Edits to a minibinder against the Listeria innocua glycine cleavage system H protein

The target is the lipoyl-binding domain of glycine cleavage system H protein from Listeria innocua serovar 6a.

Target sequence: SYIIGITDFAQDQLGDIVFVELPEVGDTVTKGDSIGSIESVKTVSDFYAPVTGKVVAVNETLEDEPELINSNPYDTGWILKLT

Starting binder sequence: EEEKKERRRKIAEAIAKEAEKQWPKDDLLHIIYEDDDGTFTVVPQNEDGTYPPNAEPLTLNEDDPVVKEVLA

The predicted pose of the binder on its target:
Amino acid sequence: SYIIGITDFAQDQLGDIVFVELPEVGDTVTKGDSIGSIESVKTVSDFYAPVTGKVVAVNETLEDEPELINSNPYDTGWILKLT
Amino acid sequence: EEEKKERRRKIAEAIAKEAEKQWPKDDLLHIIYEDDDGTFTVVPQNEDGTYPPNAEPLTLNEDDPVVKEVLA
Repeated sequence: SYIIGITDFAQDQLGDIVFVELPEVGDTVTKGDSIGSIESVKTVSDFYAPVTGKVVAVNETLEDEPELINSNPYDTGWILKLT
Repeated sequence: EEEKKERRRKIAEAIAKEAEKQWPKDDLLHIIYEDDDGTFTVVPQNEDGTYPPNAEPLTLNEDDPVVKEVLA
């Protein structure tokens, strides 16, 4: 399985994140597919699958606290898990 | 548990810094992922979801010298 997110460098490039669009648990994604989006105060960036797999979890906390991607990208700011 | 989380964070920070050196341009989105064995990979993506033609994923684990220096 894989735990997927963005780096500190990436969140700094995007700016303050205000909304994330995530796939549904159970979805199957292929490497290179658009699987969601990350919206900041500056821009909207599509988020593409880095590997092929099935979505087994999404970080639902990001619905209320999308800024966790900015403040804690490697721990509480994880985005989704693929198997 | 808390010690494993801190070690994981330091490894992720180390590989992300190496990726920033390799792809310093701000037109690439750096995606990071961890697999089951604790290996981290960073890939750059163009804004349209394509990969730069010469970009190979950067993969590091705790045995890499760069990571060991951060964890020391």

All structures and binding outcomes described here are computed predictions, and none has been measured.

The first variant combines P24I, H30M and D36E, and its predicted interface is worse than that of the starting design. In the binder's first strand, M30 keeps the backbone hydrogen bond and packing with target T7 but loses the histidine ring's contact with target F9. In the binder's loops, E36 retains the contacts of D36 with target S1, and I24 only grazes the target. Packing against target G5, Q13 and Y74 is lost elsewhere, which may outweigh new contacts with F9 and Q13.

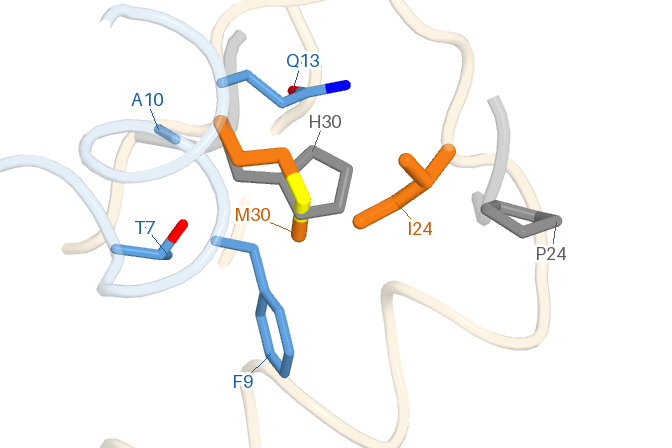
H30M and P24I near target T7, F9, A10 and Q13, with old side chains in gray, new ones in orange and target residues in blue. The close-ups each come from a single predicted structure, whose polar contacts are dashed; the discussion ignores those that don't recur across predictions.

The sequence containing L28G, H30M and E34D is predicted to bind far more loosely. Binder H30 and E34 originally pair with the backbone of target T7 and I3, but the variant cannot be placed reliably on the target. Glycine adds flexibility and aspartate is a poor strand former, so the pairing strand may be destabilized.

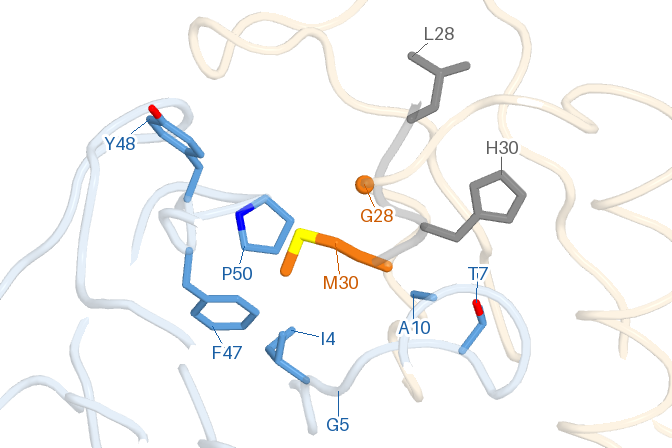
H30M and L28G, with target residues including T7, A10 and F47.

After L28Q, I31Y and Y33K, the binder is expected to bind much more weakly, and no dependable bound structure emerges. Binder I31 and Y33 normally cover a hydrophobic patch formed by target Y2, I4, F47, P50 and V51. A bulkier ring and a charged lysine plausibly suit that patch poorly, although the edits are not tested separately.

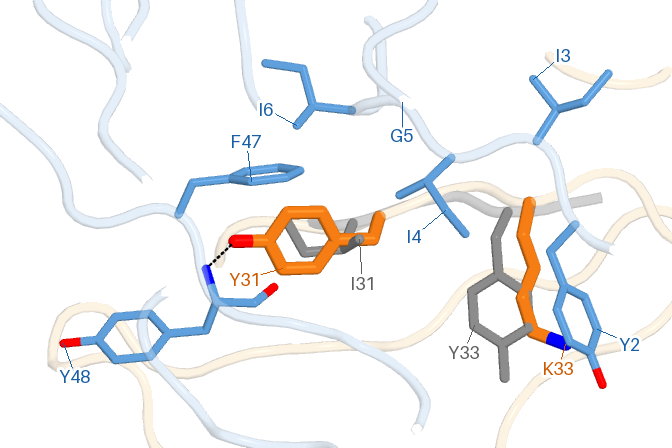
I31Y and Y33K, with target residues including Y2, I4 and F47.

With H30I alone, the modelled interface is far worse than that of the starting design. Binder H30 pairs with target T7 and lies against T7 and F9, whereas the variant has no trustworthy placement from which to read contacts. Isoleucine branches close to the backbone and may crowd the meeting point of the two chains.

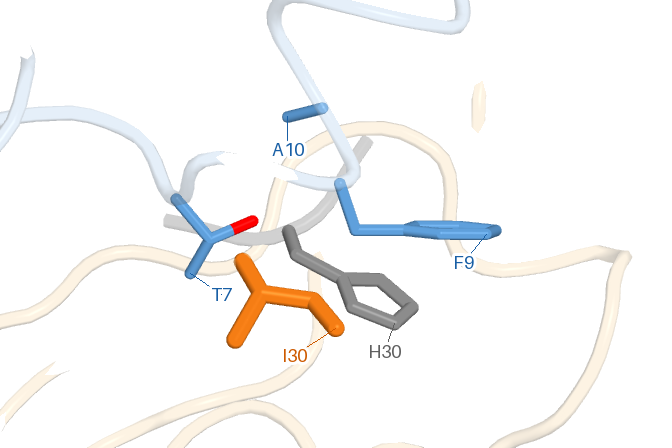
H30I beside target T7, F9 and A10.

The sequence carrying I32T is predicted to hold the target more loosely. Binder I32, in the middle of the first strand, packs against target G5, I6, T7 and Y74. Threonine keeps the backbone pairing with G5 and adds a hydrogen bond to it, but packs only against T7. The polar contact apparently does not repay the lost hydrophobic packing. Binder D36 also loses its backbone pairing with target S1.

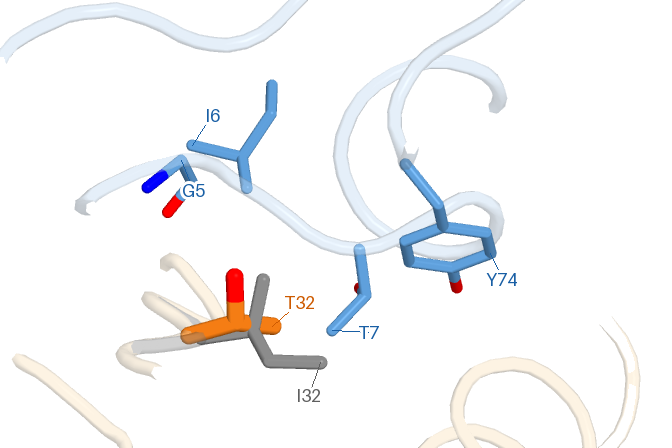
I32T among target G5, I6, T7 and Y74.

After D36T, the binder is expected to bind about as before, and the edit is not kept. This loop position gives up its hydrogen bonds to target S1 but still rests against it, while binder R9 and Y51 gain hydrogen bonds to target N72 and A49. Either the bonds to S1 matter little or the gains offset them.

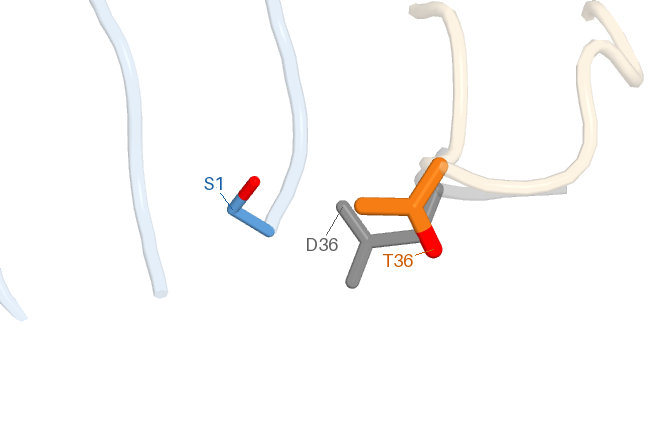
D36T beside target S1.

For E13Y, L28R and D36Y together, the computed interface is slightly worse than that of the starting design. Binder Y13, in the first helix, packs against target Y74 as the glutamate does, and R28, like the leucine, only brushes target Q13. Binder Y36 keeps just the backbone pairing with target S1, and binder D26 loses its packing against Q13. The larger side chains seem to find little extra surface to use.

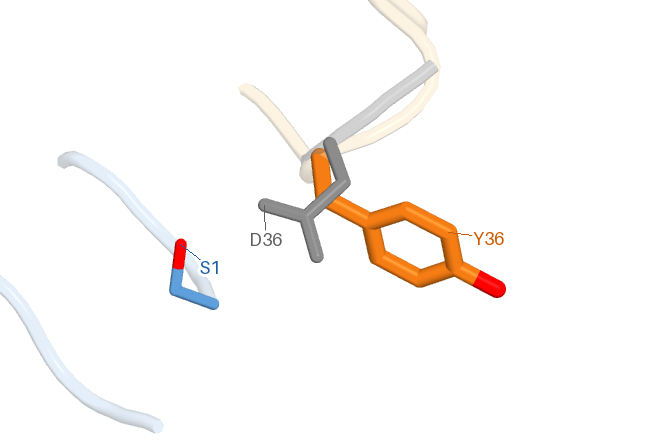
D36Y beside target S1.

The variant containing A16Q, E20W and H30F is predicted to bind far more loosely. Binder Q16 adds hydrogen bonds to target T7 and F9, while W20 and F30 preserve the contacts of the residues they replace, so the local contacts do not explain the drop. Enlarging several side chains around target F9 may displace the helix, consistent with binder E13 losing its packing against target Y74.

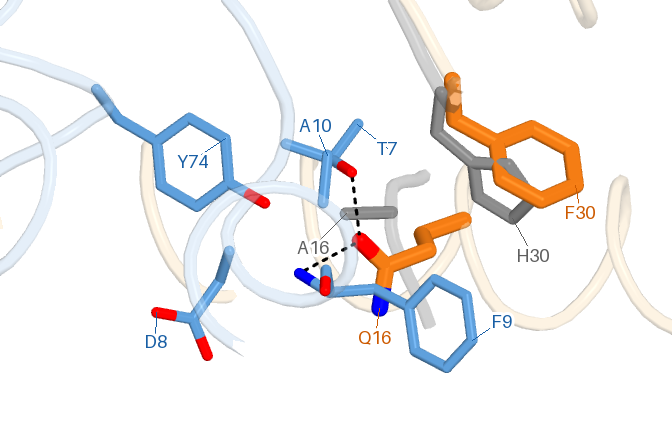
H30F and A16Q near target T7, D8, F9, A10 and Y74.

After L28D, predicted binding is essentially unchanged, and the starting design is retained. Binder L28 only skims target Q13, and the aspartate makes no lasting contact. This loop position appears not to need a hydrophobic side chain.

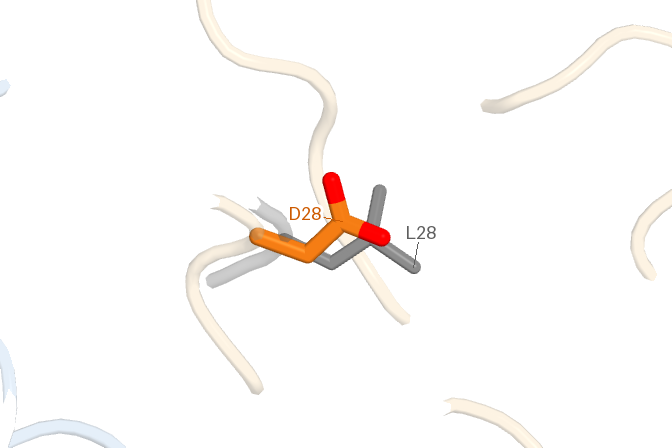
L28D, with no target residue close enough to be drawn.

The interface with Y33V, E34V and V42N is predicted to be worse than that of the starting design. Binder V33 still meets target Y2, I4 and P50 but no longer reaches V51, and binder V34 keeps the backbone pairing with target I3. Target T7 loses its packing against binder I32 and is scarcely touched by N42 in the binder's second strand. Thinner nonpolar coverage may outweigh gains such as a salt bridge between binder K25 and target D12.

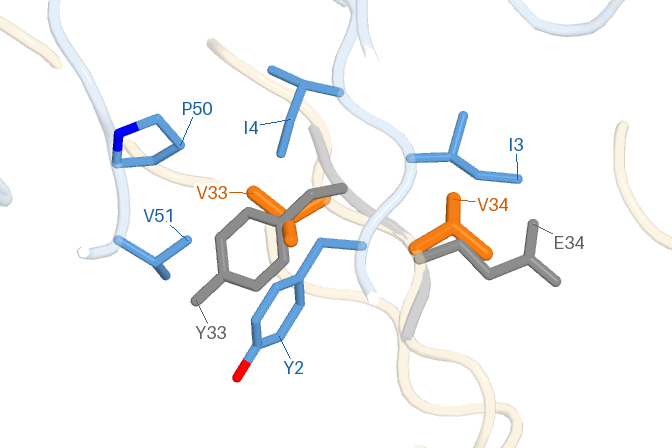
Y33V and E34V near target Y2, I3, I4, P50 and V51.

The sequence containing H30L is modelled as binding with about the same tightness, and it is not carried forward. Binder L30 keeps the pairing and packing with target T7. It loses target F9, which binder A16 now contacts. The contrast with isoleucine suggests that shape matters more than polarity here, since leucine, like histidine, is unbranched at the carbon next to the backbone.

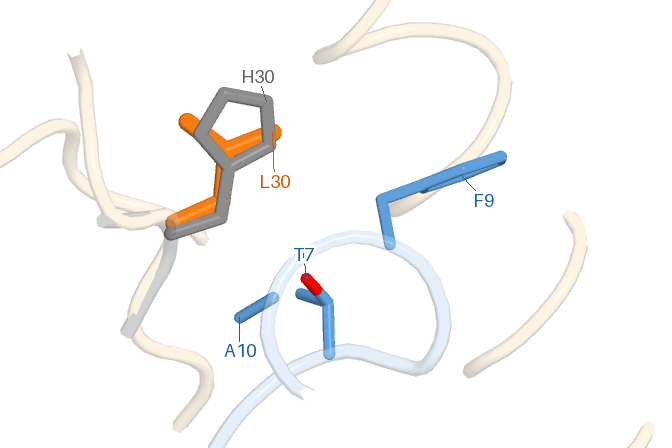
H30L beside target T7, F9 and A10.

After I15V, K25E and D26S, the binder is expected to bind slightly more tightly, and this variant becomes the best design so far. In the loop before the first strand, binder S26 replaces the aspartate's packing against target Q13 with a backbone hydrogen bond. Binder E25 stays at the fringe of the interface, and V15 makes no steady contact, although its neighbor A16 gains packing against target Y74. A small settling of helix and loop could explain the gain, but no single edit can be credited.

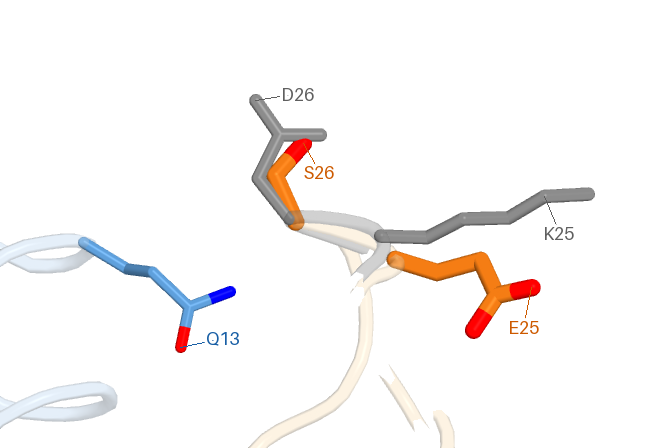
D26S and K25E near target Q13.

With K5R, N54G and N61T added, the predicted interface is slightly better than that of the best design so far, and all three edits are kept. Binder K5 hardly reaches target D75, whereas R5 forms a salt bridge with it, plausibly helped by arginine's longer reach and broad charged group. Binder loop positions 54 and 61 have no steady target contact before or after. The salt bridge is the most visible explanation, though it is not isolated.

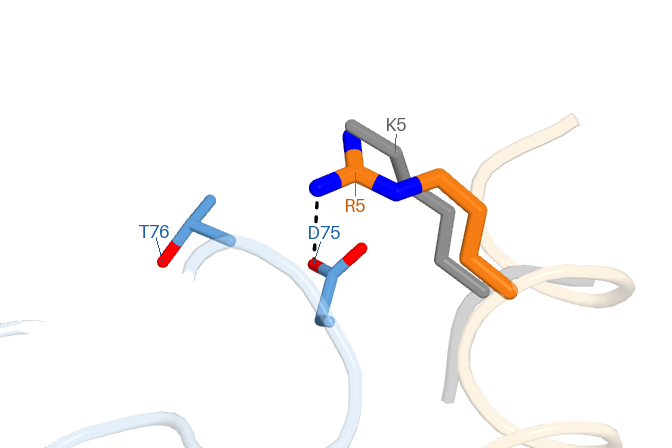
K5R near target D75 and T76.

The sequence containing K4E, E13K and E25D is predicted to bind about as tightly as the best design so far, and it is not adopted. Binder position 4 makes no lasting contact and position 25 remains marginal. Binder K13 packs against target Y74 just as E13 does, suggesting that this contact uses the side chain's hydrocarbon stem more than its charge.

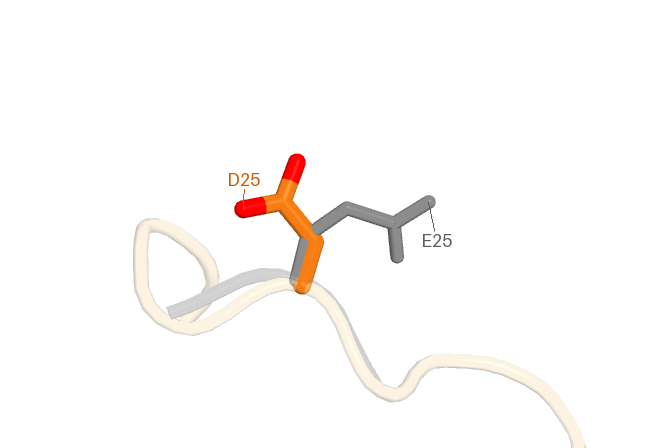
E25D, with no target residue close enough to be drawn.

After R5K, H30P and I31V, the binder is expected to bind more loosely. Binder P30 keeps a backbone hydrogen bond with target T7 and adds packing against A10, while binder V31 touches target F47 and P50. However, binder positions 5 and 9 both lose their salt bridges to target D75, and binder V42 no longer packs against T7. Weaker anchoring of the helix may contribute, as may proline's poor fit to a strand.

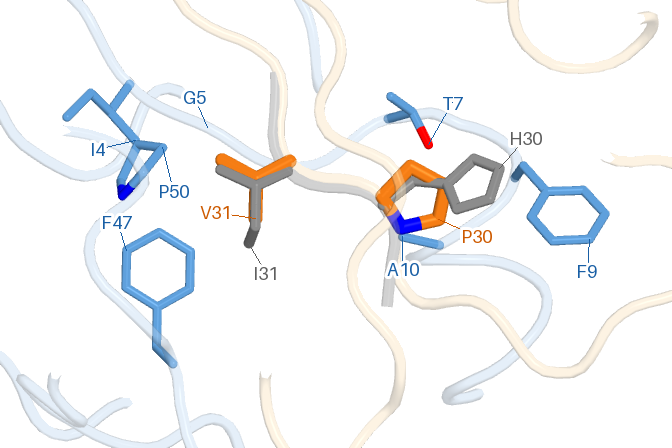
I31V and H30P, with target residues including T7, F9, A10, F47 and P50.

For E1S, the computed interface is better than that of the best design so far, and the edit is carried forward. Neither glutamate nor serine at the binder's amino terminus makes steady contact with the target, so the contacts do not explain the improvement.

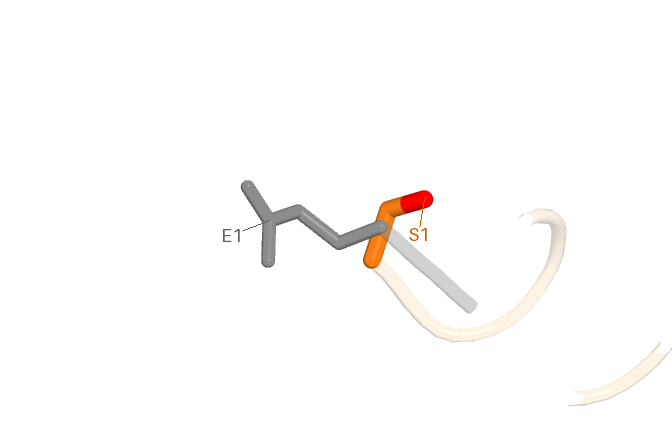
E1S, with no target residue close enough to be drawn.

The sequence carrying T50S is predicted to bind with much the same tightness, and the edit is not kept. It removes a methyl group from a binder loop residue that has no persistent target contact in either form.

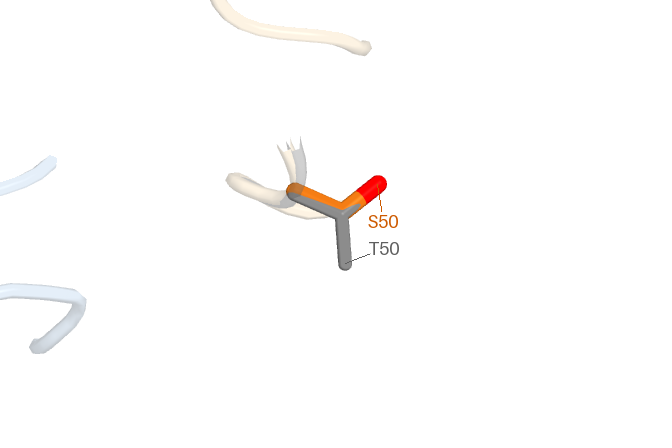
T50S, with no target residue close enough to be drawn.

After R5K, P24K and V42T, predicted binding is far weaker. Binder K5 loses the salt bridge to target D75, and the more polar T42 only grazes target T7, against which the valine packs. Binder K24, like the proline, scarcely meets target F9, but it may leave the loop more flexible. These changes could add up, although the contacts do not fully account for so large a drop.

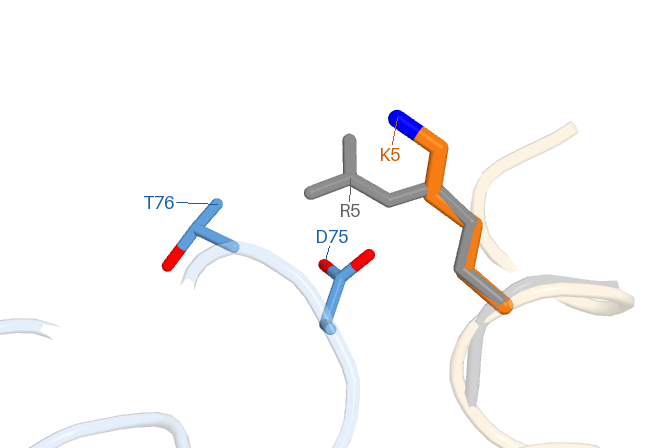
R5K near target D75 and T76.

The modelled interface with I31F, I32V and D36S is far worse than that of the best design so far. The binder shifts, with F31 taking over the contacts of I32 with target G5, I6, T7 and Y74, and V32 moving onto target Y2, I4 and P50. Binder H30 loses its hold on target T7 and F9, and binder S36 has no steady contact. The strand appears to slip by one residue, perhaps because phenylalanine does not fit the site that I31 occupies.

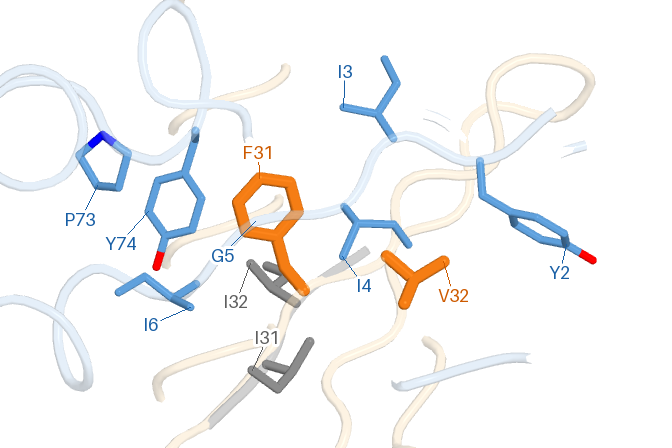
I31F and I32V, with the old binder laid onto the new pose, near target residues including Y2, I4, G5, I6 and Y74.

The best design overall is the E1S variant, which also carries K5R, I15V, K25E, D26S, N54G and N61T. Its interface is modelled with confidence and is predicted to be far better than that of the starting design.

Final binder sequence: SEEKRERRRKIAEAVAKEAEKQWPESDLLHIIYEDDDGTFTVVPQNEDGTYPPGAEPLTLTEDDPVVKEVLA

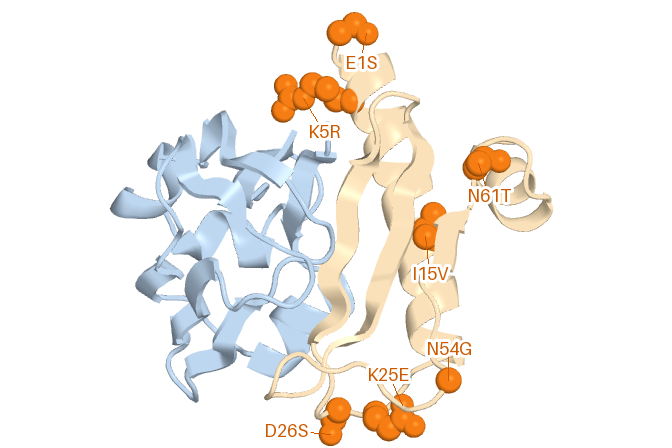
The final complex, with the target in pale blue, the binder in pale orange and side chains that differ from the start as orange spheres.

The predictions favor a binder strand whose positions 30, 32 and 34 pair with the backbone of target T7, G5 and I3, and none of the retained edits alters this strand. Binder position 30 accepts histidine or leucine. Binder position 32 favors isoleucine over threonine, apparently for its nonpolar reach to target I6 and Y74. Binder I31 and Y33 cover the hydrophobic patch around target P50, and binder V42 packs against target T7, although the evidence for these three comes only from combined edits.

Around the strand, the favored design presents binder R5 and R9 to the acidic target D75, keeps small alanines at binder positions 12 and 16 against target Y74, and links binder S26 to target Q13 by a backbone hydrogen bond. Binder loop positions 28, 36 and 50 tolerate the single edits tried, and serine is preferred to glutamate at binder position 1 for no reason visible in the contacts. The predictions argue against isoleucine at position 30 and threonine at position 32, and against combinations that add bulk around target F9, enlarge binder position 31, put charge on the hydrophobic patch or give up the salt bridges to target D75.